A tryptophan on the first helix of the target, a bacterial Metanogen output domain-containing protein, was the most distinctive residue of the site. Its broad ring lay beside a largely hydrophobic surface, which a 90-residue, three-helix minibinder was modelled to cover.

Target: MSVATWVKELLKGLDSQVDENAKKTIMAACGEKCPFTHLTDSRLMEIRNKSESEREFLANLCNEWRLRNEKGQHFVVFDQCYCPLVNEDLKGASKTLCYCTEGNLKHKFRLALGREVEVETQKTILRGHDECRFLIKVGNV

Starting binder: GLNLSDKEIDKLYNKAVKEYDEMKKYFPIPKILAMNVLEAKILQFTIILATEIKKYFPNSKALNKIIKEASKAFRIKKEDVIIEHIKFVN

Backbone model:
């Protein structure tokens, strides 16, 4: 028995009886407080504060983190699933955990840009893709 | 959205409560104190997740118990480490 047992059972309950929109809302809220993130709020704001503009901030995230600028569109791309809950049990890992990442990214860009930023999940490894890929809708500059 | 009552969500999570009760019998306080940083963060995430679910099921007994017991274990981990440090310094 591991300390992850409660998380696994909570996720199983959500996956069996709770509709997708409610799961997305619940998990996004969890992602805002994610204790596993590698890019901390402190480090994120260090990058923002050294940047002279929003455009420079986004460029710095491309250089120092996992943001990619593809023809003016910004994506966060992970080459593997870095969530420890997935790594402990890949065979039973809940795809609902991908909504945590979406919520965490919304939190990061809201914090750094001072406005709500929509995030769209395009690919995830748990859903069978070769990467996790999130469109960050930064809008106007 | 959610078409479940608090009683129905309790049926889903009764297994999680039962497994904790069994673990508690065989998981003494020294083992809680020996948790590494990752295990402590997983316990923290348990509290976060159960709390967000409970917003939709405010009268759930199962979610209340999970939150209470996970929070109790998390505090034991931190408080005992802090108390031992103070004792050695003073």
């Amino acid at each position: 028995m591991s300390v992850a047992t409660w998380v696994k059972e909570l996720l199983k309950g959500l996956d069996s009886q709770v509709d997708e929109n409610a799961k997305k809302t619940i998990m996004a809220a969890c992602g805002e407080k994610c204790p596993f993130t590698h890019l901390t709020d402190s480090r994120l704001m260090e990058i923002r504060n050294k940047s002279e503009s929003e455009r420079e901030f986004l460029a710095n995230l491309c250089n120092e983190w996992r943001l990619r600028n593809e023809k003016g569109q910004h994506f966060v791309v992970f080459d593997q699933c870095y969530c420890p809950l997935v790594n402990e049990d890949l065979k039973g890992a809940s795809k609902t955990l991908c909504y945590c990442t979406e919520g965490n990214l919304k939190h990061k860009f809201r914090l750094a840009l001072g406005r709500e930023v929509e995030v769209e999940t395009q690919k995830t490894i748990l859903r069978g893709h070769d990467e996790c890929r999130f469109l960050i809708k930064v809008g106007n500059v | 959205g959610l078409n479940l009552s608090d009683k129905e969500i309790d049926k889903l999570y009764n297994k999680a409560v039962k497994e904790y009760d069994e673990m508690k019998k065989y998981f003494p306080i020294p083992k809680i104190l020996a948790m590494n940083v990752l295990e402590a963060k997983i316990l923290q995430f348990t509290i976060i997740l159960a709390t967000e679910i409970k917003k939709y099921f405010p009268n759930s007994k199962a979610l209340n118990k999970i939150i209470k017991e996970a929070s109790k274990a998390f505090r034991i981990k931190k408080e005992d480490v802090i108390i031992e440090h103070i004792k050695f310094v003073n």

All structures and effects on binding described here were computed, and none was measured.

That tryptophan, W6, initially touched all three binder helices. The binder's second helix ran across the site, placing I42 against target V3 and F36, F45 among target V7, C30, P35, F36, L85 and C100, and L49 and I53 against target L10. Each round mutated the current lead, beginning with this design.

## Round 1

L38T, K41F and I53W together ranked far worse. Binder L38 and K41 had lain against target F36, and I53 against target L10 and L14. The mutant could not be placed reliably, so crowding by the tryptophan remained only a guess.

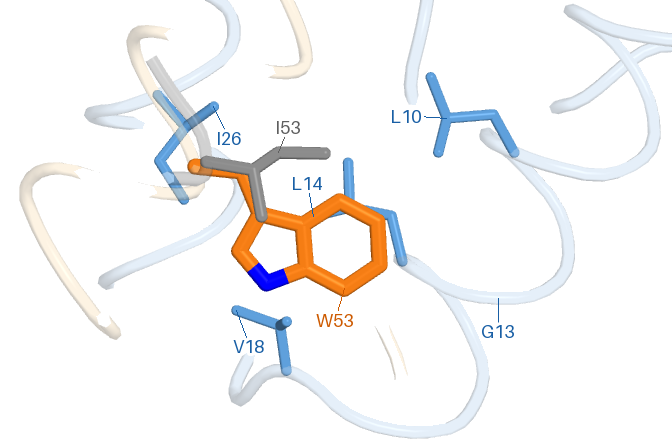
I53W near target L10, L14 and I26, with the old side chain gray, the new one orange and target residues blue. In every panel, a dashed line is a polar contact in that particular model; only those that persist from model to model count as bonds in the text.

## Round 2

Predicted affinity was lower with L2Y, A16W and K41Y. Binder Y2 only grazed the target where leucine had packed on V18 and A22. W16 reached target M1 but lost alanine's backbone hydrogen bond with W6, while Y41 kept lysine's partners. The larger rings apparently offered too little in return.

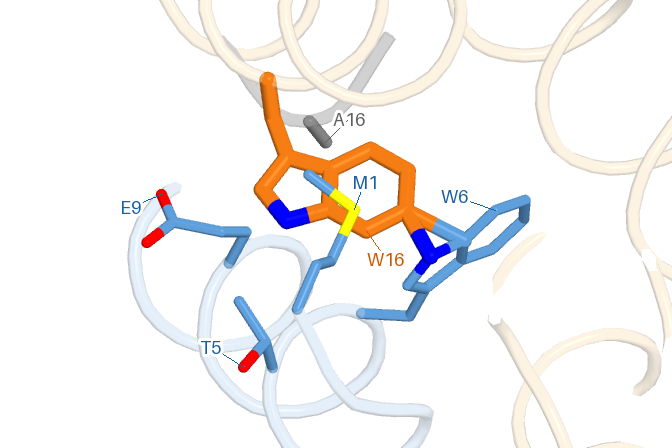
A16W beside target M1, T5, W6 and E9.

## Round 3

Y20H, F27Y and H85F were expected to reduce affinity. The smaller, more polar histidine lost binder Y20's packing on target W6, and the binder shifted. The other two positions had no lasting target contact before or after, making Y20H a plausible but unproven cause.

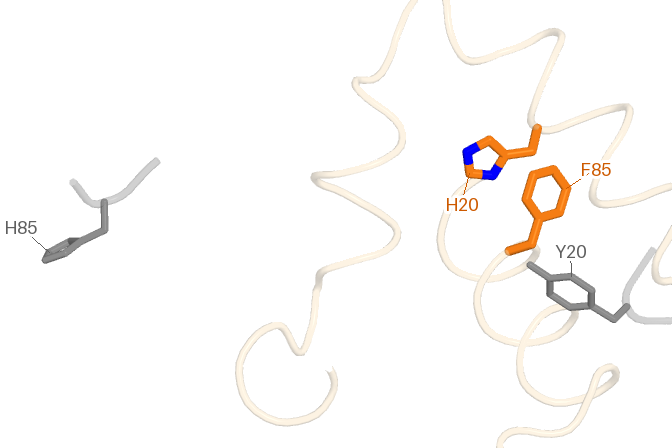
Y20H and H85F, with the old binder laid onto the new pose and no target residue close enough to draw.

## Round 4

With L2F, L38N and F45H, predicted affinity was much lower. Binder positions 2 and 38 lost their contacts as the pose moved. H45 still touched target P35, F36 and L85 but no longer V7, C30 or C100, suggesting that a polar ring suited this greasy pocket poorly.

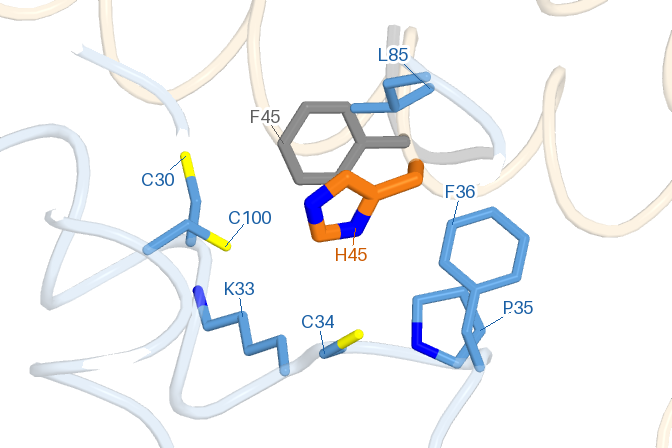
F45H among target C30, P35, F36, L85 and C100.

## Round 5

N59G, A73R and I76E ranked better, and the result became the current lead. None of these positions held a steady target contact before or after. Elsewhere, binder G1 gained backbone hydrogen bonds with target E9, and binder L2 met target L10. The benefit was presumably indirect, perhaps through a more accommodating loop and a more polar third helix.

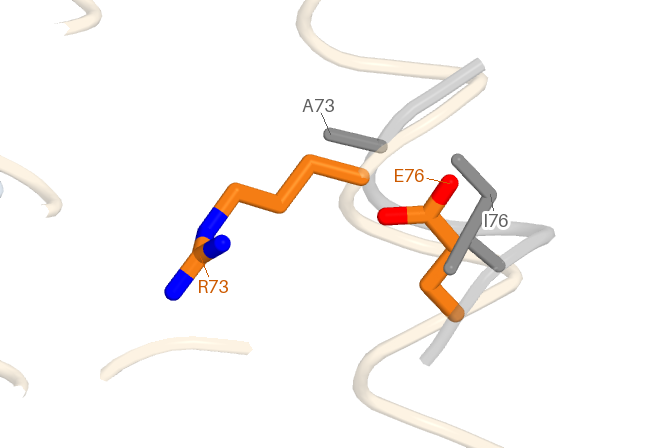
A73R and I76E, with no target residue near enough to show.

## Round 6

G1T, Y13W and E52V were expected to reduce affinity sharply. Binder T1 lacked glycine's hydrogen bonds to target E9. W13, on the first helix, added target V3 to its contact with W6, and V52 added target I26 to A29 and C30. These extra hydrophobic contacts did not rescue the combination.

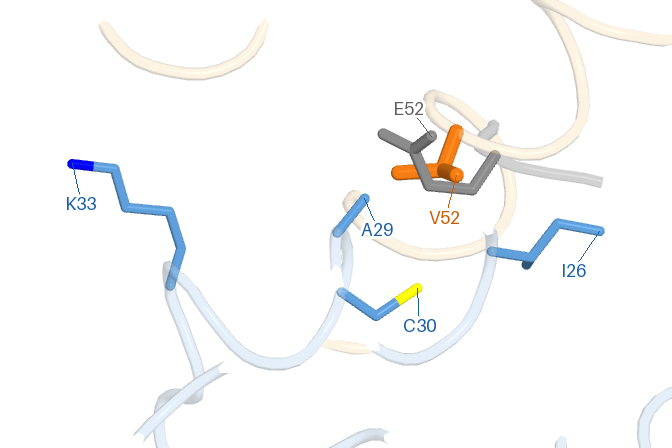
E52V facing target I26, A29, C30 and K33.

## Round 7

Y13W alone ranked worse. The larger ring again touched target V3 and W6, while binder G1 lost its bonds to target E9, possibly because the first helix had to adjust. The milder decline suggested that G1T, E52V or both had added to the previous round's loss.

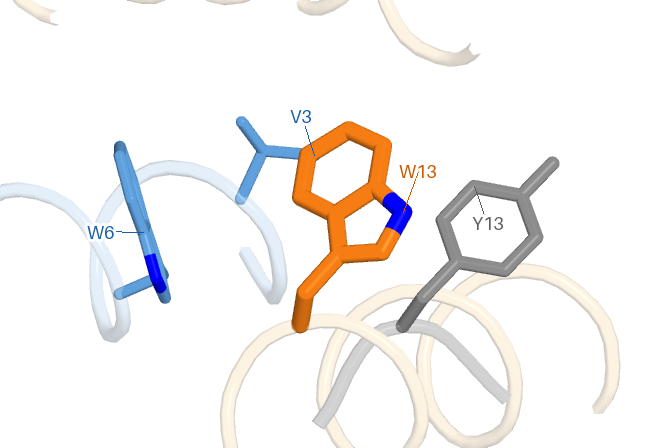
Y13W beside target V3 and W6, with the old binder superposed on the new pose.

## Round 8

Predicted affinity was far lower for F45S, I53L and A70W, and no trustworthy pose emerged. Serine would leave the pocket around binder F45 largely empty, while tryptophan might crowd target W6, which binder A70 already touched. Neither effect could be separated from the change at 53.

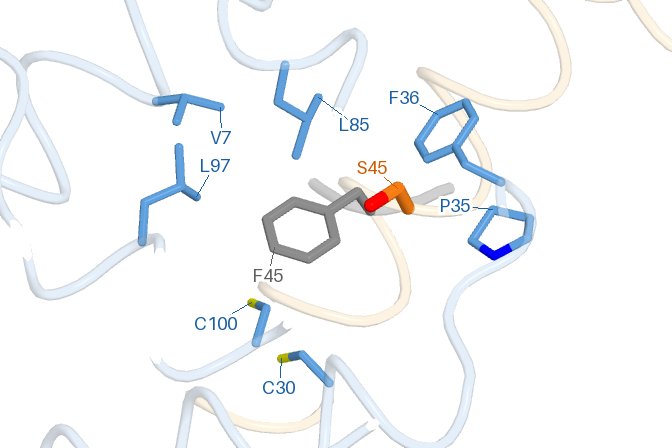
F45S amid target V7, C30, P35, F36, L85 and C100.

## Round 9

The combination of Y13L, E39W and E52V ranked much worse. The binder moved, L13 lost tyrosine's contact with target W6, and W39 gave up glutamate's light touch on target V3. V52 again reached target I26. Removing a negative charge near target K33 may have hurt, although E52V was never tested alone.

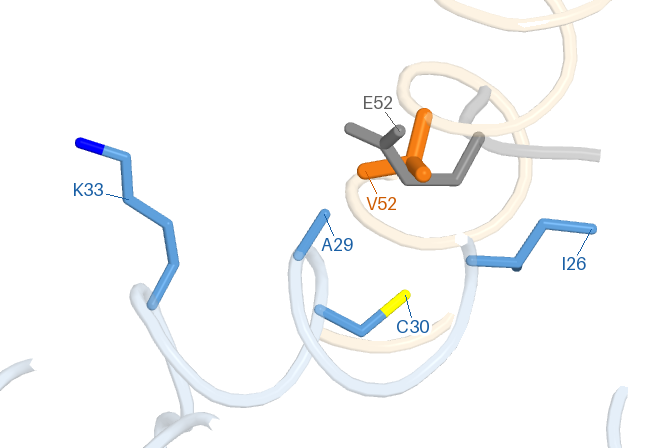
E52V with target I26, A29, C30 and K33.

## Round 10

A16G, E39A and F57L left predicted affinity about the same, and the current lead was kept. Binder G16 lost contact with target S2 and L57 loosened against target V18, while A39 settled onto target V3. These positions may have been tolerant, or the changes may have cancelled.

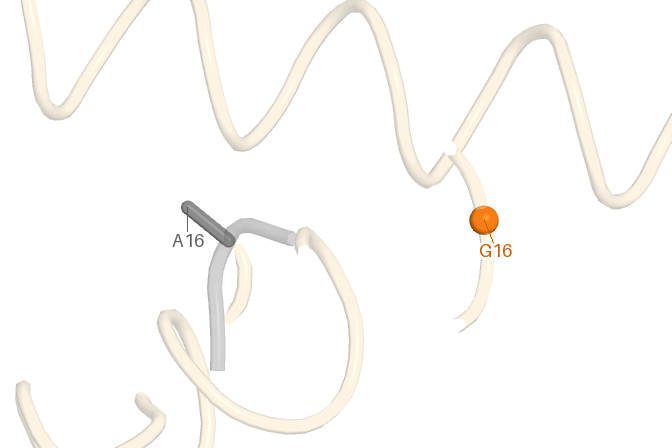
A16G, with the old binder overlaid on the new pose and no target residue within drawing range.

## Round 11

A50F by itself was expected to reduce affinity greatly. Alanine, in the binder's second helix, had just brushed target L10, and phenylalanine packed against it. The added contact did not explain the loss, but a bulky ring may have strained the fit between helices.

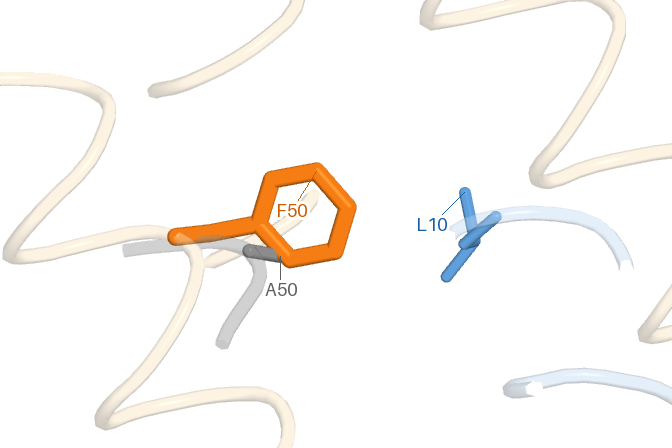
A50F against target L10.

## Round 12

E19I, Y20W and A50L ranked far worse. Binder I19 and L50 both reached target W6, but W20 lost tyrosine's packing on target V3 and the pose shifted. The result was consistent with limited room at position 50, though the other mutations could have contributed.

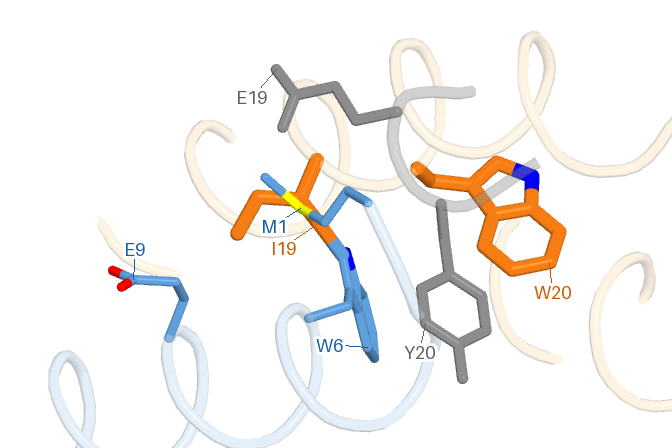
E19I and Y20W near target M1, W6 and E9, with the old binder laid onto the new pose.

## Round 13

Predicted affinity was much lower after L63N. This leucine in the binder's third helix had only skimmed target L10, and asparagine lost even that as the binder shifted. So large an effect suggested that leucine supported the binder's own hydrophobic core, where an amide would fit badly.

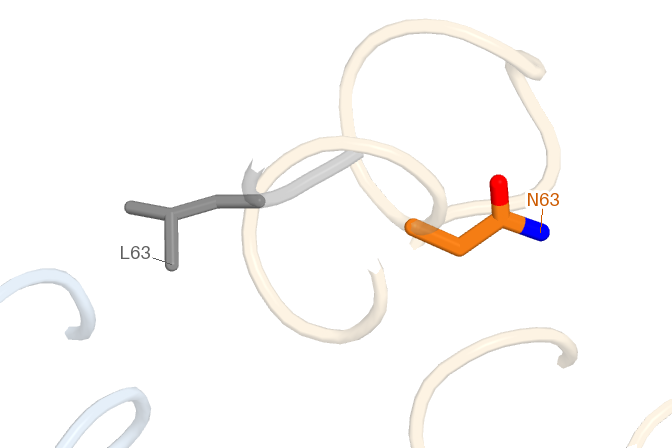
L63N, with the old binder superposed on the new pose and no target residue close enough to appear.

## Round 14

I42R, I53L and A70K ranked worse. Binder R42 formed a salt bridge with target E88 and a hydrogen bond to the backbone of target P84, but lost target A4. L53 lost target L14, while K70 stayed on target W6. The new polar bonds apparently did not make up for what the set gave away.

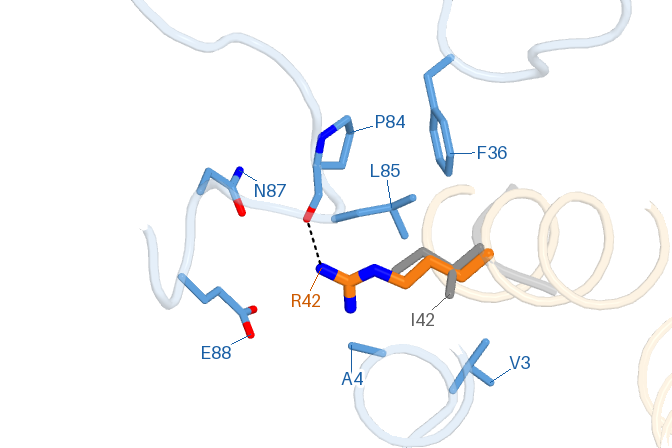
I42R near target V3, A4, F36, P84 and E88.

## Round 15

I47V was expected to enhance affinity and was carried into the current lead. Neither side chain touched the target steadily, but binder L43 and R73 now packed on target W6, and binder A50 on target L10. Removing one carbon may have let the helices settle. Binder G1's bonds to target E9, also lost in many poorer designs, disappeared here too and so seemed dispensable.

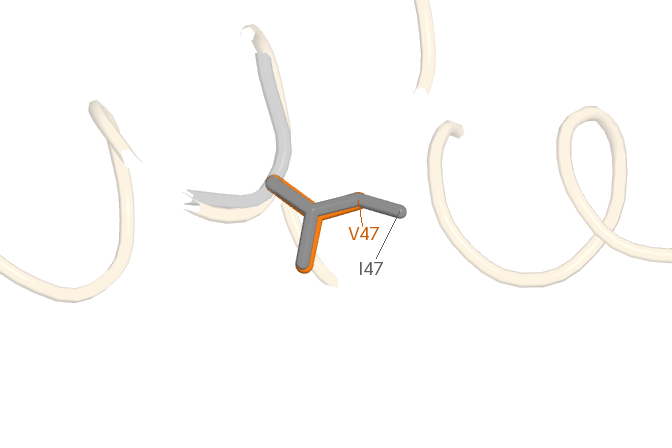
I47V, with no target residue near enough to draw.

## Round 16

E76I, restoring the original residue, ranked far worse. Neither version contacted the target steadily, yet the pose shifted, binder E69 and R73 left target W6, and binder A50 left target L10. Glutamate may have helped position the third helix, perhaps by pairing with R73.

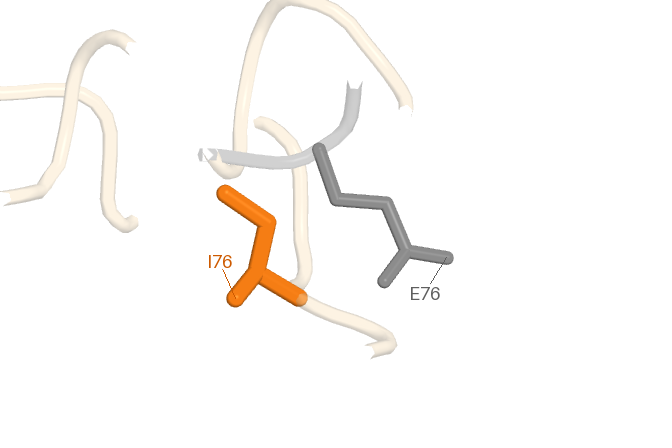
E76I, with the old binder overlaid on the new pose and no target residue close enough to show.

## What the target wanted

The best design came from round 15 and carried I47V, N59G, A73R and I76E. It ranked far better than the start, with a confidently predicted interface.

Final binder: GLNLSDKEIDKLYNKAVKEYDEMKKYFPIPKILAMNVLEAKILQFTVILATEIKKYFPGSKALNKIIKEASKRFREKKEDVIIEHIKFVN

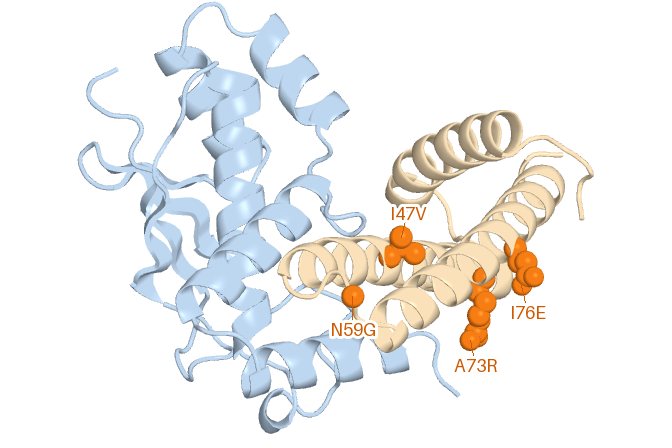
The final complex, with the target pale blue, the binder pale orange and side chains that differ from the start as orange spheres.

The predictions favored an interface carried by the binder's second helix: an aromatic F45 in the pocket of target V7, C30, P35, F36, L85 and C100, with aliphatic I42, L49 and I53 along the neighboring hydrophobic surface. Target W6 was enclosed by binder L43, T46, I66, E69, A70 and R73. Support for F45, I42 and I53 came from contacts and combined mutations only.

Single mutations argued more directly for tyrosine over tryptophan at binder position 13, a small residue at 50, hydrophobic leucine at 63, valine over isoleucine at 47 and glutamate over isoleucine at 76. Extra bulk at the contact face and polar replacements for hydrophobic residues there were generally disfavored, even when they added contacts. The predicted gains came from positions that had not touched the target, probably by improving how the binder presented the surface it already had.